# Fitting a two-helix minibinder to a HIT domain protein

The surface this binder covers has two parts: a helix at the C-terminal end of the target and a short strand beside it. The target is a HIT domain-containing protein from an Alphaproteobacteria bacterium, and the binder is a 65-residue minibinder with two helices.

The target sequence: MQLIPHSQRQTCARATLAARPTLLLVAPASPKLLPDNPAKMSFTLHPTLAKDTFLVARVGSLQIRLVNDSRFFWLMIVPEVSATELHDLDEKTAQSLWKLARMLGKALKQHCDARKINSAAIGNMVPQLHFHIVARHTDDAAWPNPIWGHGTSEPLSDATKTARISTVQSWLGK

The starting binder: NRKLTKKEVRETIQILTGIQPGLLAIYEAIEASGDKSKGAEKAKKDIIATVSALREMVVDLSEQL

Modelled complex:
């Protein structure tokens, strides 16, 4: 998934941001973005993450999501917290995130027979904290470059989406 | 009334995820047959609803891990 091409950033440098944010309309919250449980009222998944990924599971307060991009087997862990940086996570959440990331990375590498797992927290375009875990192959679409900012996402077929969600969920039963 | 242990939660998840491939294989078989009858279309719809329900059960149970 590619959020913003590098070249568009260069054309927007500080010239003429003159006046009003007339295009910054606050969209009304949908019922699906507002939990009806008091424990969940403090967390709403960022709309870009909601659009670009599918929920696989919640492990405690950690969402596992599958990225809608057939070029890579690409997972995210989204902690249901307001912190935007890894270093701002409370100790228990940080430990749970790392434990889950290790389990997913190991299972993903084995399942895909991958050359490498790439793991990162980026956040330059979507500041809500999300931790990437991606299987990499020497013949994948971006090798040897990082996948972030590379090319254009290609949506998963329903069959591949279904198979991947079921597979990742099964790792939680092991 | 007791809470499931994490082992029991994992075992339950294994069962719930183990059911899904068989259901989807039946869905694909109906698709491949070309059968457009009302009964075939209802069966496909019900299979998808069932898989969706099984996935939601896994989402809910995994919160206990």
């Amino acid at each position: 998934m590619q959020l913003i091409p590098h070249s568009q950033r260069q054309t927007c440098a500080r010239a003429t941001l003159a006046a009003r944010p007339t295009l910054l309309l606050v969209a009304p919250a949908s019922p699906k973005l507002l939990p009806d449980n008091p424990a969940k009222m403090s967390f709403t998944l960022h709309p870009t993450l909601a659009k670009d990924t599918f929920l696989v599971a919640r492990v405690g307060s950690l969402q596992i999501r599958l990225v809608n991009d057939s070029r890579f087997f690409w997972l995210m862990i989204v902690p249901e917290v307001s912190a935007t940086e890894l270093h701002d996570l409370d100790e228990k959440t940080a430990q749970s995130l790392w434990k889950l990331a290790r389990m997913l990375g190991k299972a993903l590498k084995q399942h895909c027979d991958a050359r490498k797992i790439n793991s990162a927290a980026i956040g330059n375009m979507v500041p809500q904290l999300h931790f990437h875990i991606v299987a990499r192959h020497t013949d994948d679409a971006a090798w040897p470059n990082p996948i972030w900012g590379h090319g254009t996402s290609e949506p998963l077929s329903d069959a591949t989406k279904t198979a991947r969600i079921s597979t990742v969920q099964s790792w939680l039963g092991k | 009334n007791r809470k499931l242990t994490k082992k029991e939660v994992r075992e339950t998840i294994q069962i719930l995820t183990g059911i899904q491939p068989g259901l989807l294989a039946i869905y694909e078989a109906i698709e491949a047959s070309g059968d457009k009858s009302k009964g075939a279309e209802k069966a496909k719809k019900d299979i998808i609803a069932t898989v969706s329900a099984l996935r939601e059960m896994v989402v809910d149970l995994s919160e206990q891990l």

All structures and binding effects here are model predictions, so experiments might show something different. Each variant mutates the working design, meaning the best binder so far, and is compared with it.

## Along the target's helix and strand

How does alanine in place of the binder's Gln20, which hydrogen bonds to the target's Ser166 and Gln169, affect the favourability of binding? Predicted favourability goes up, and this becomes the working design.

Ala20 only grazes Ser166, and the binder shifts. Its Leu24, Tyr27 and Val51 gain packing against the target's Ala163, Ala159 and Thr162, respectively, while its tail loses bonds to the target's Gly60 and Lys40. The smaller side chain may let the helices settle together more closely.

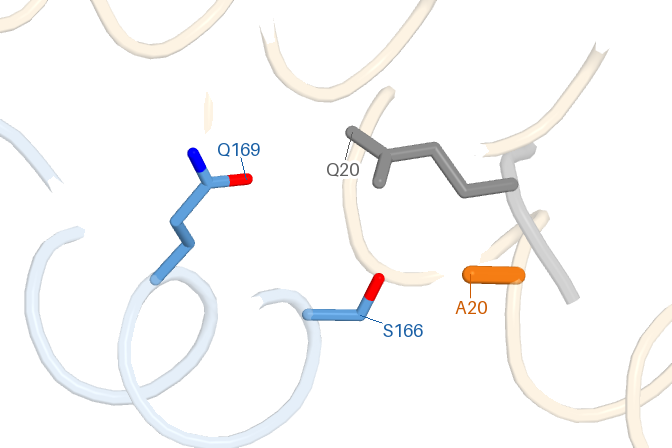
Alanine in place of Gln20 near the target's Ser166 and Gln169, with the old side chain gray, the new one orange and target residues blue. In every panel, a dashed line is a polar contact in that particular model; a bond that most other predictions lack is treated as absent in the text.

Gain, loss or no change from alanine in place of the binder's Val59, which rests on the target's Leu55? A large predicted loss, with no reliable placement of the binder. In this design, trimming valine probably removes useful hydrophobic contact with the strand.

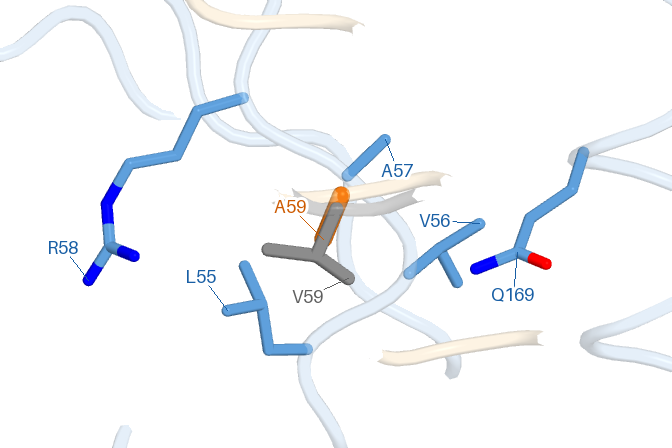
Alanine in place of Val59, overlaid on the earlier pose, beside the target's Leu55 to Arg58.

The binder's Arg55 lies against the target's Ile165 and Gln169, with a backbone hydrogen bond to the latter. Does glutamate in its place strengthen or weaken the complex? It greatly weakens the predicted complex, and the pose becomes uncertain. A negative charge may be hard to accommodate against this partly nonpolar patch.

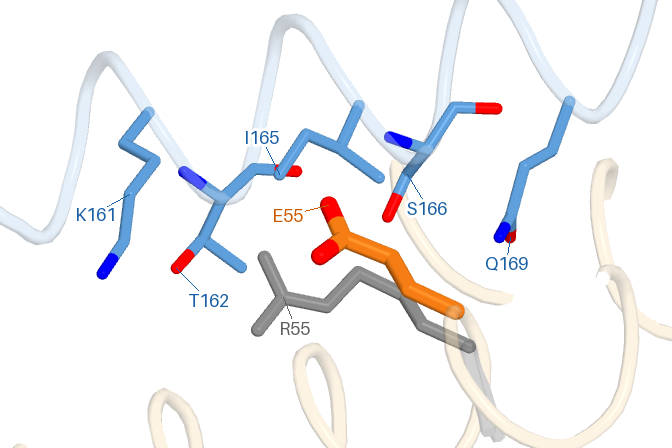
Glutamate in place of Arg55, overlaid on the earlier pose, with the target's Ile165 and Gln169.

Is asparagine in place of the binder's Leu24, which packs against the target's Ala163, predicted to strengthen or weaken binding? To weaken it, leaving no dependable pose. Alanine's methyl group offers an amide no hydrogen-bonding partner, so a nonpolar neighbour likely suits it better.

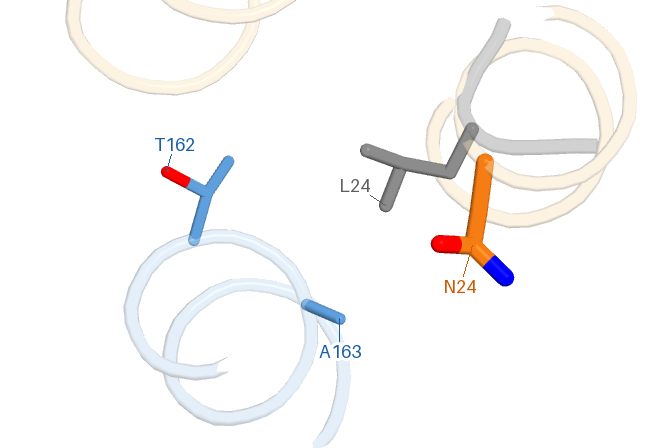
Asparagine in place of Leu24, overlaid on the earlier pose, near the target's Thr162 and Ala163.

## The two ends of the binder

The binder's Arg10 packs against the target's Gly173, its Ala20 brushes Ser166, and its Glu63 meets the target's Arg58 through packing, a backbone hydrogen bond and a salt bridge. Is it bad news to put valine in place of Arg10, asparagine in place of Ala20 and aspartate in place of Glu63? Yes, predicted binding falls sharply, and the binder finds no convincing position. Shorter side chains at 10 and 63 might fall short of their partners, or asparagine might crowd position 20, but the effects cannot be separated.

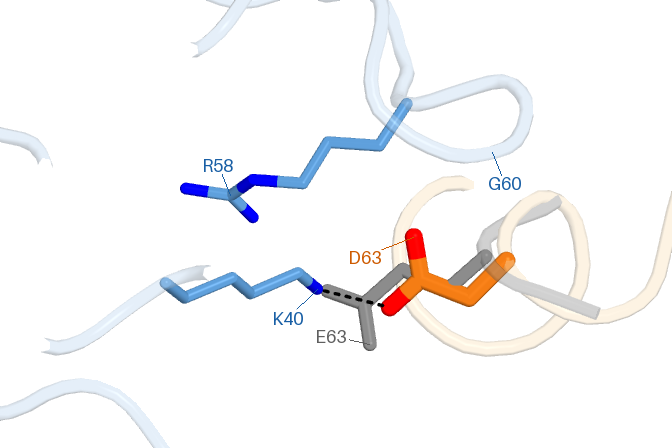
Aspartate in place of Glu63, with the target's Lys40, Arg58 and Gly60.

Is binding lost with leucine in place of the binder's Ile13, which sits against the target's Leu172 and Gly173? Yes, modelled binding declines steeply, and the placement is unreliable. The two side chains are equally large but branch differently, which suggests that shape matters at this end of the target helix.

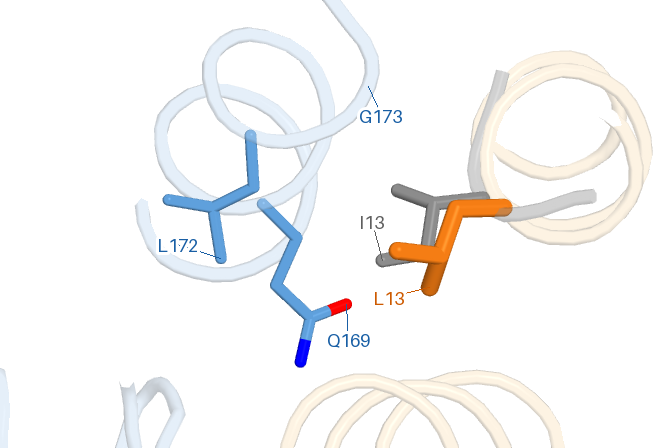
Leucine in place of Ile13, near the target's Gln169, Leu172 and Gly173.

What happens to the favourability of binding with tyrosine in place of Arg10, glutamate in place of Arg55 and aspartate in place of Glu63? The original residues touch the target's Gly173, its Ile165 and Gln169, and its Arg58, respectively. Computed favourability goes far down, with no trustworthy pose. Glu55 is very damaging alone, so this says little about the other two mutations.

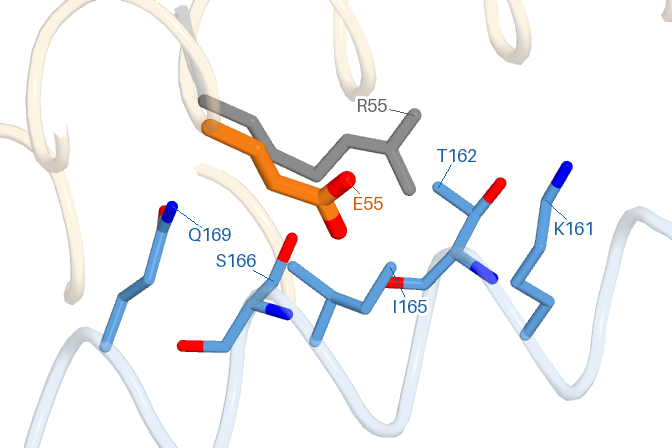
Glutamate in place of Arg55, overlaid on the earlier pose, among the target's Thr162, Ile165 and Gln169.

Gain, loss or no change from tryptophan in place of the binder's Glu63, the salt-bridge partner of the target's Arg58? A predicted loss. Trp63 keeps the packing and the backbone hydrogen bond but cannot form the salt bridge, so the charge pairing appears to contribute.

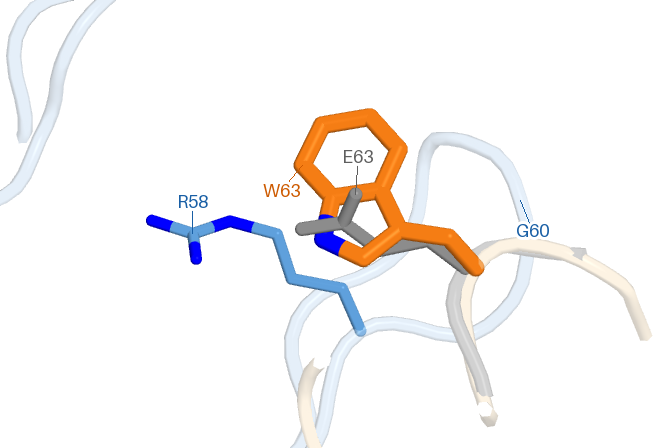
Tryptophan in place of Glu63, beside the target's Arg58 and Gly60.

## Across the helical face

Does proline in place of the binder's Tyr27, which leans on the target's Ala159, strengthen or weaken the complex? Neither, according to the prediction, and tyrosine stays. Pro27 makes no lasting target contact, suggesting that the ring adds little. Proline usually disturbs helices, and the contacts do not explain its tolerance here.

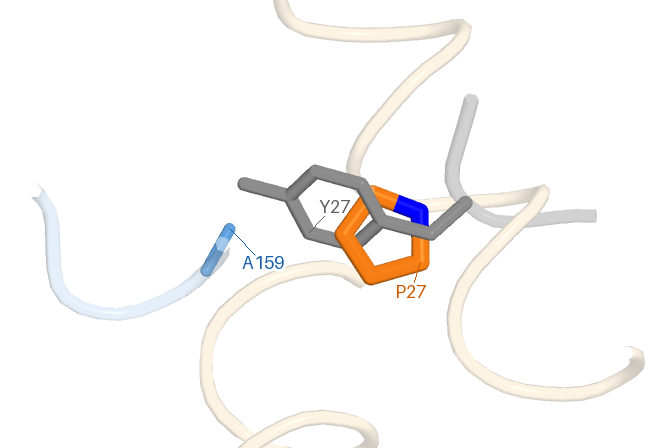
Proline in place of Tyr27, near the target's Ala159.

The next variant has glutamate in place of Asp46, asparagine in place of Arg55 and alanine in place of Val59. Asp46 has no steady partner, Arg55 touches the target's Ile165 and Gln169, and Val59 touches its Leu55. Is this predicted to strengthen or weaken binding? To strengthen it greatly, and all three mutations enter the working design.

Asn55 keeps the Ile165 packing and the backbone bond to Gln169, while adding packing on the target's Ser166 and a hydrogen bond to the backbone of its Thr162. Ala59 skims the strand, Glu46 makes no steady contact, and the binder's Ile13 loses touch with the target's Leu172. A compact, neutral amide plausibly fits the helix well, though no mutation can take sole credit. Since Ala59 is harmful alone, its effect evidently depends on its neighbours.

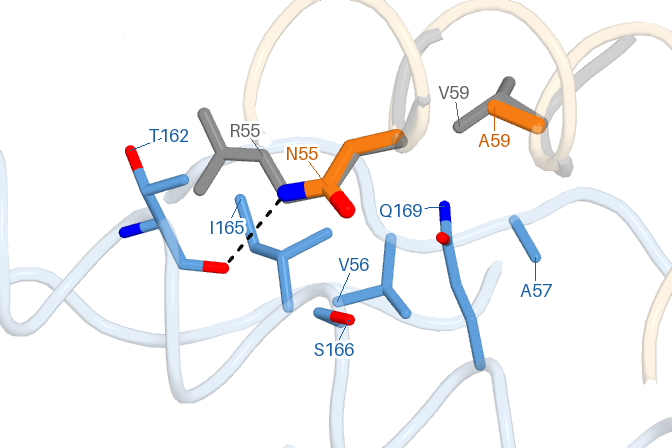
Asparagine in place of Arg55 and alanine in place of Val59, with the old binder overlaid on the new pose, near the target's Ala57, Thr162, Ile165 and Gln169.

Would aspartate in place of Arg10, valine in place of Thr12 and glutamine in place of Glu28 be bad news? Of these binder residues, only Arg10 has a steady partner, the target's Gly173. Yes, predicted binding is much weaker.

Asp10 makes only glancing contact with the target's Leu172 and Gly173, while Val12 and Gln28 engage nothing consistently. The binder's Ile13 loses Gly173, although its Ala59 gains packing on the target's Leu55. A helix's C-terminal end tends to disfavour negative charge, making Asp10 a suspect, but it is not tested alone.

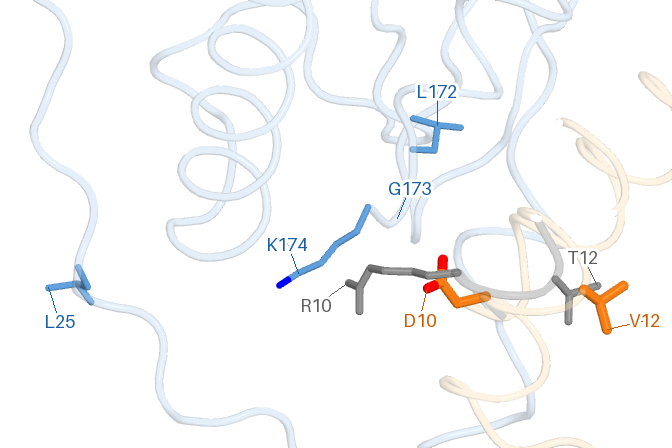
Aspartate in place of Arg10 and valine in place of Thr12, with the target's Leu172, Gly173 and Lys174.

Is binding lost with phenylalanine in place of the binder's Pro21, which has no regular contact with the target? No, there is a predicted gain, and Phe21 joins the working design.

The ring packs across the target's Ser166, Thr167 and Ser170. As the pose shifts, the binder's Gln14 packs against the target's Gly173 and bonds to its backbone, while Asn55 trades its Thr162 bond and Ser166 packing for a hydrogen bond to Ser166. These small target side chains likely leave room for a broad ring, and removing proline may also steady the binder's helix.

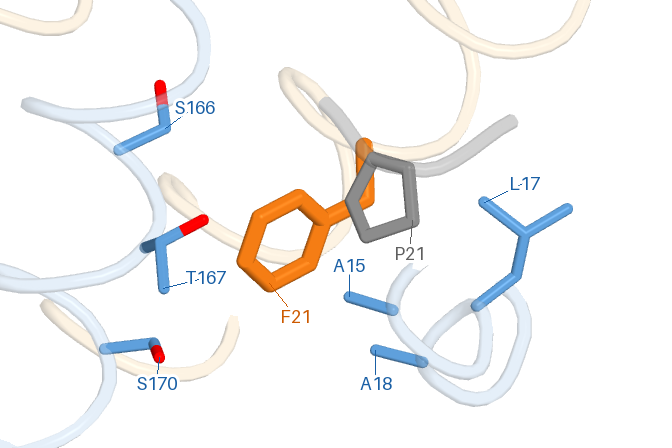
Phenylalanine in place of Pro21, against the target's Ser166, Thr167 and Ser170.

## Around the rim

How does favourability respond to methionine in place of Leu16, serine in place of Ile19 and asparagine in place of Leu65? The first two have no steady target partner, and Leu65 just reaches the target's Leu172. Predicted favourability drops a long way, with no credible pose. Target contacts explain little here, but losing hydrophobic side chains may undermine the binder's own fold.

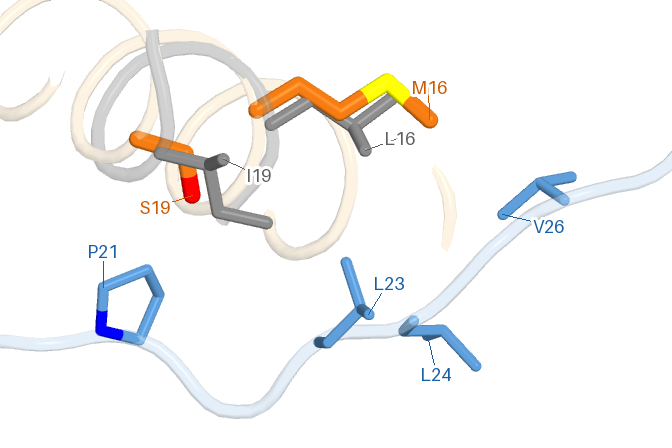
Serine in place of Ile19 and methionine in place of Leu16, overlaid on the earlier pose, with the target's Pro21, Leu23, Leu24 and Val26.

Gain, loss or no change from asparagine in place of the binder's Leu54, which lightly touches the target's Gln169? Essentially no predicted change, so leucine remains. Asn54 has no persistent contact, and the lost one was probably too faint to matter.

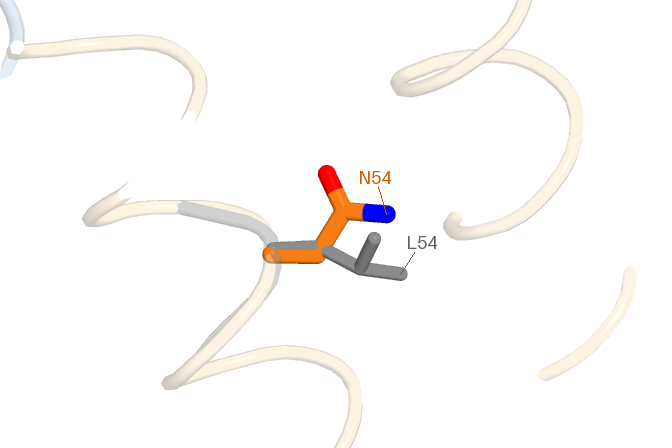
Asparagine in place of Leu54, with no target residue near enough to draw.

Does valine in place of the binder's Ile48, which packs on the target's Asp158 and Ala159, strengthen or weaken the complex? It does neither in the model, and isoleucine is kept. Val48 retains both contacts, so the extra carbon seems dispensable.

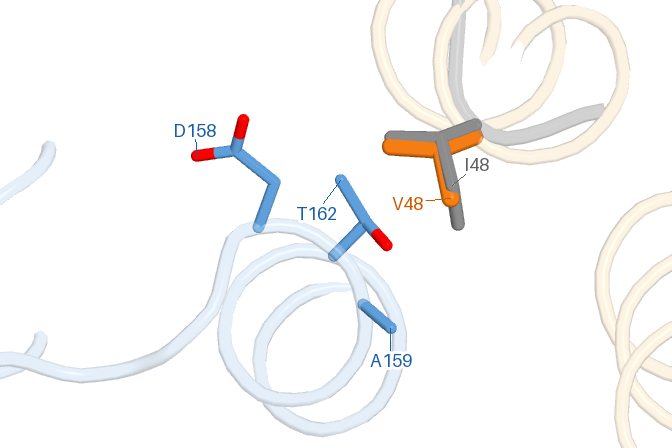
Valine in place of Ile48, by the target's Asp158, Ala159 and Thr162.

Is serine in place of the binder's Gly18, which has no stable target contact, predicted to strengthen or weaken binding? Neither; predicted binding stays about level, and glycine stays. Ser18 also finds no partner, which probably explains the indifference.

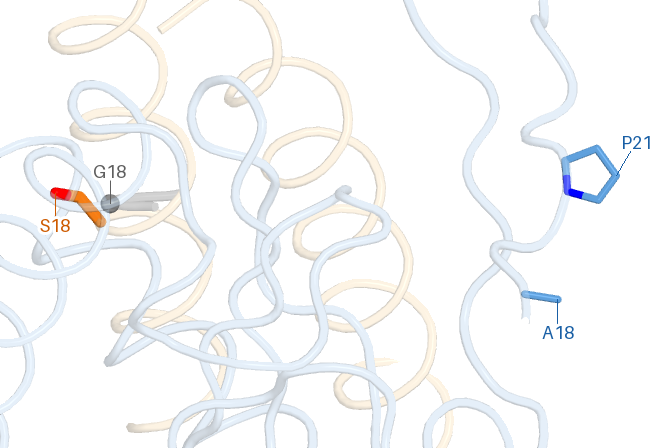
Serine in place of Gly18, near the target's Ala18 and Pro21.

Is it bad news to have methionine in place of Ile15, valine in place of Leu24 and leucine in place of Ala25? Only Leu24 has a steady partner, the target's Ala163. Yes, predicted binding weakens. Val24 still touches Ala163 and the other two remain unengaged, but the pose moves. The contacts do not reveal which mutation is responsible.

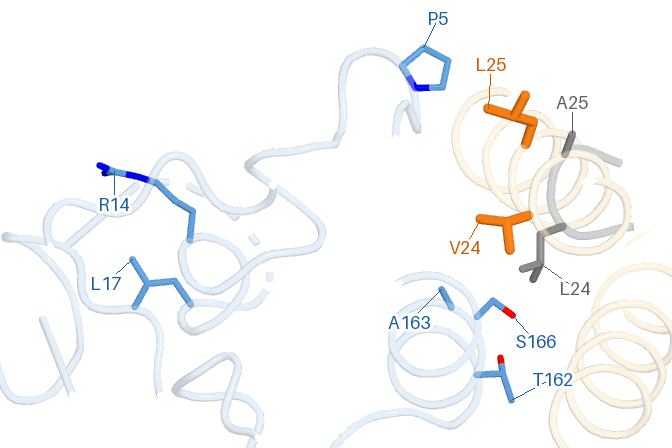
Valine in place of Leu24 and leucine in place of Ala25, near the target's Thr162, Ala163 and Ser166.

## The whole interface

The best design carries Ala20, Phe21, Glu46, Asn55 and Ala59. Its predicted binding is far better than that of the starting binder, and its interface is modelled with confidence.

Its sequence: NRKLTKKEVRETIQILTGIAFGLLAIYEAIEASGDKSKGAEKAKKEIIATVSALNEMVADLSEQL

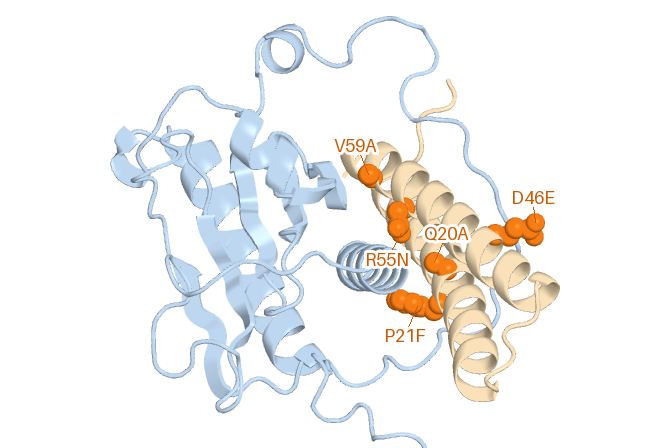
The final complex, with the target pale blue, the binder pale orange and side chains that differ from the start as orange spheres.

The predictions favor a binder fitted closely to the target's last helix. That means a small residue at binder position 20, an aromatic ring at 21 over the target's Ser166, Thr167 and Ser170, and a nonpolar side chain at 24 against its Ala163. At the helix's end, they favor isoleucine at 13, with Arg10 and Gln14 also meeting the target's Gly173. The binder's Thr17 and Val58 pack on the target's Gln169, though neither is varied.

On the second binder helix, the preferred combination includes neutral Asn55, bonded to the target's Ser166 and Gln169, and Glu63, paired with its Arg58. Binder positions 18, 27, 48 and 54 tolerate the substitutions tried. The predictions argue against glutamate at 55, asparagine at 24, leucine at 13, giving up the charge at 63, and shrinking Val59 while Arg55 and Asp46 remain.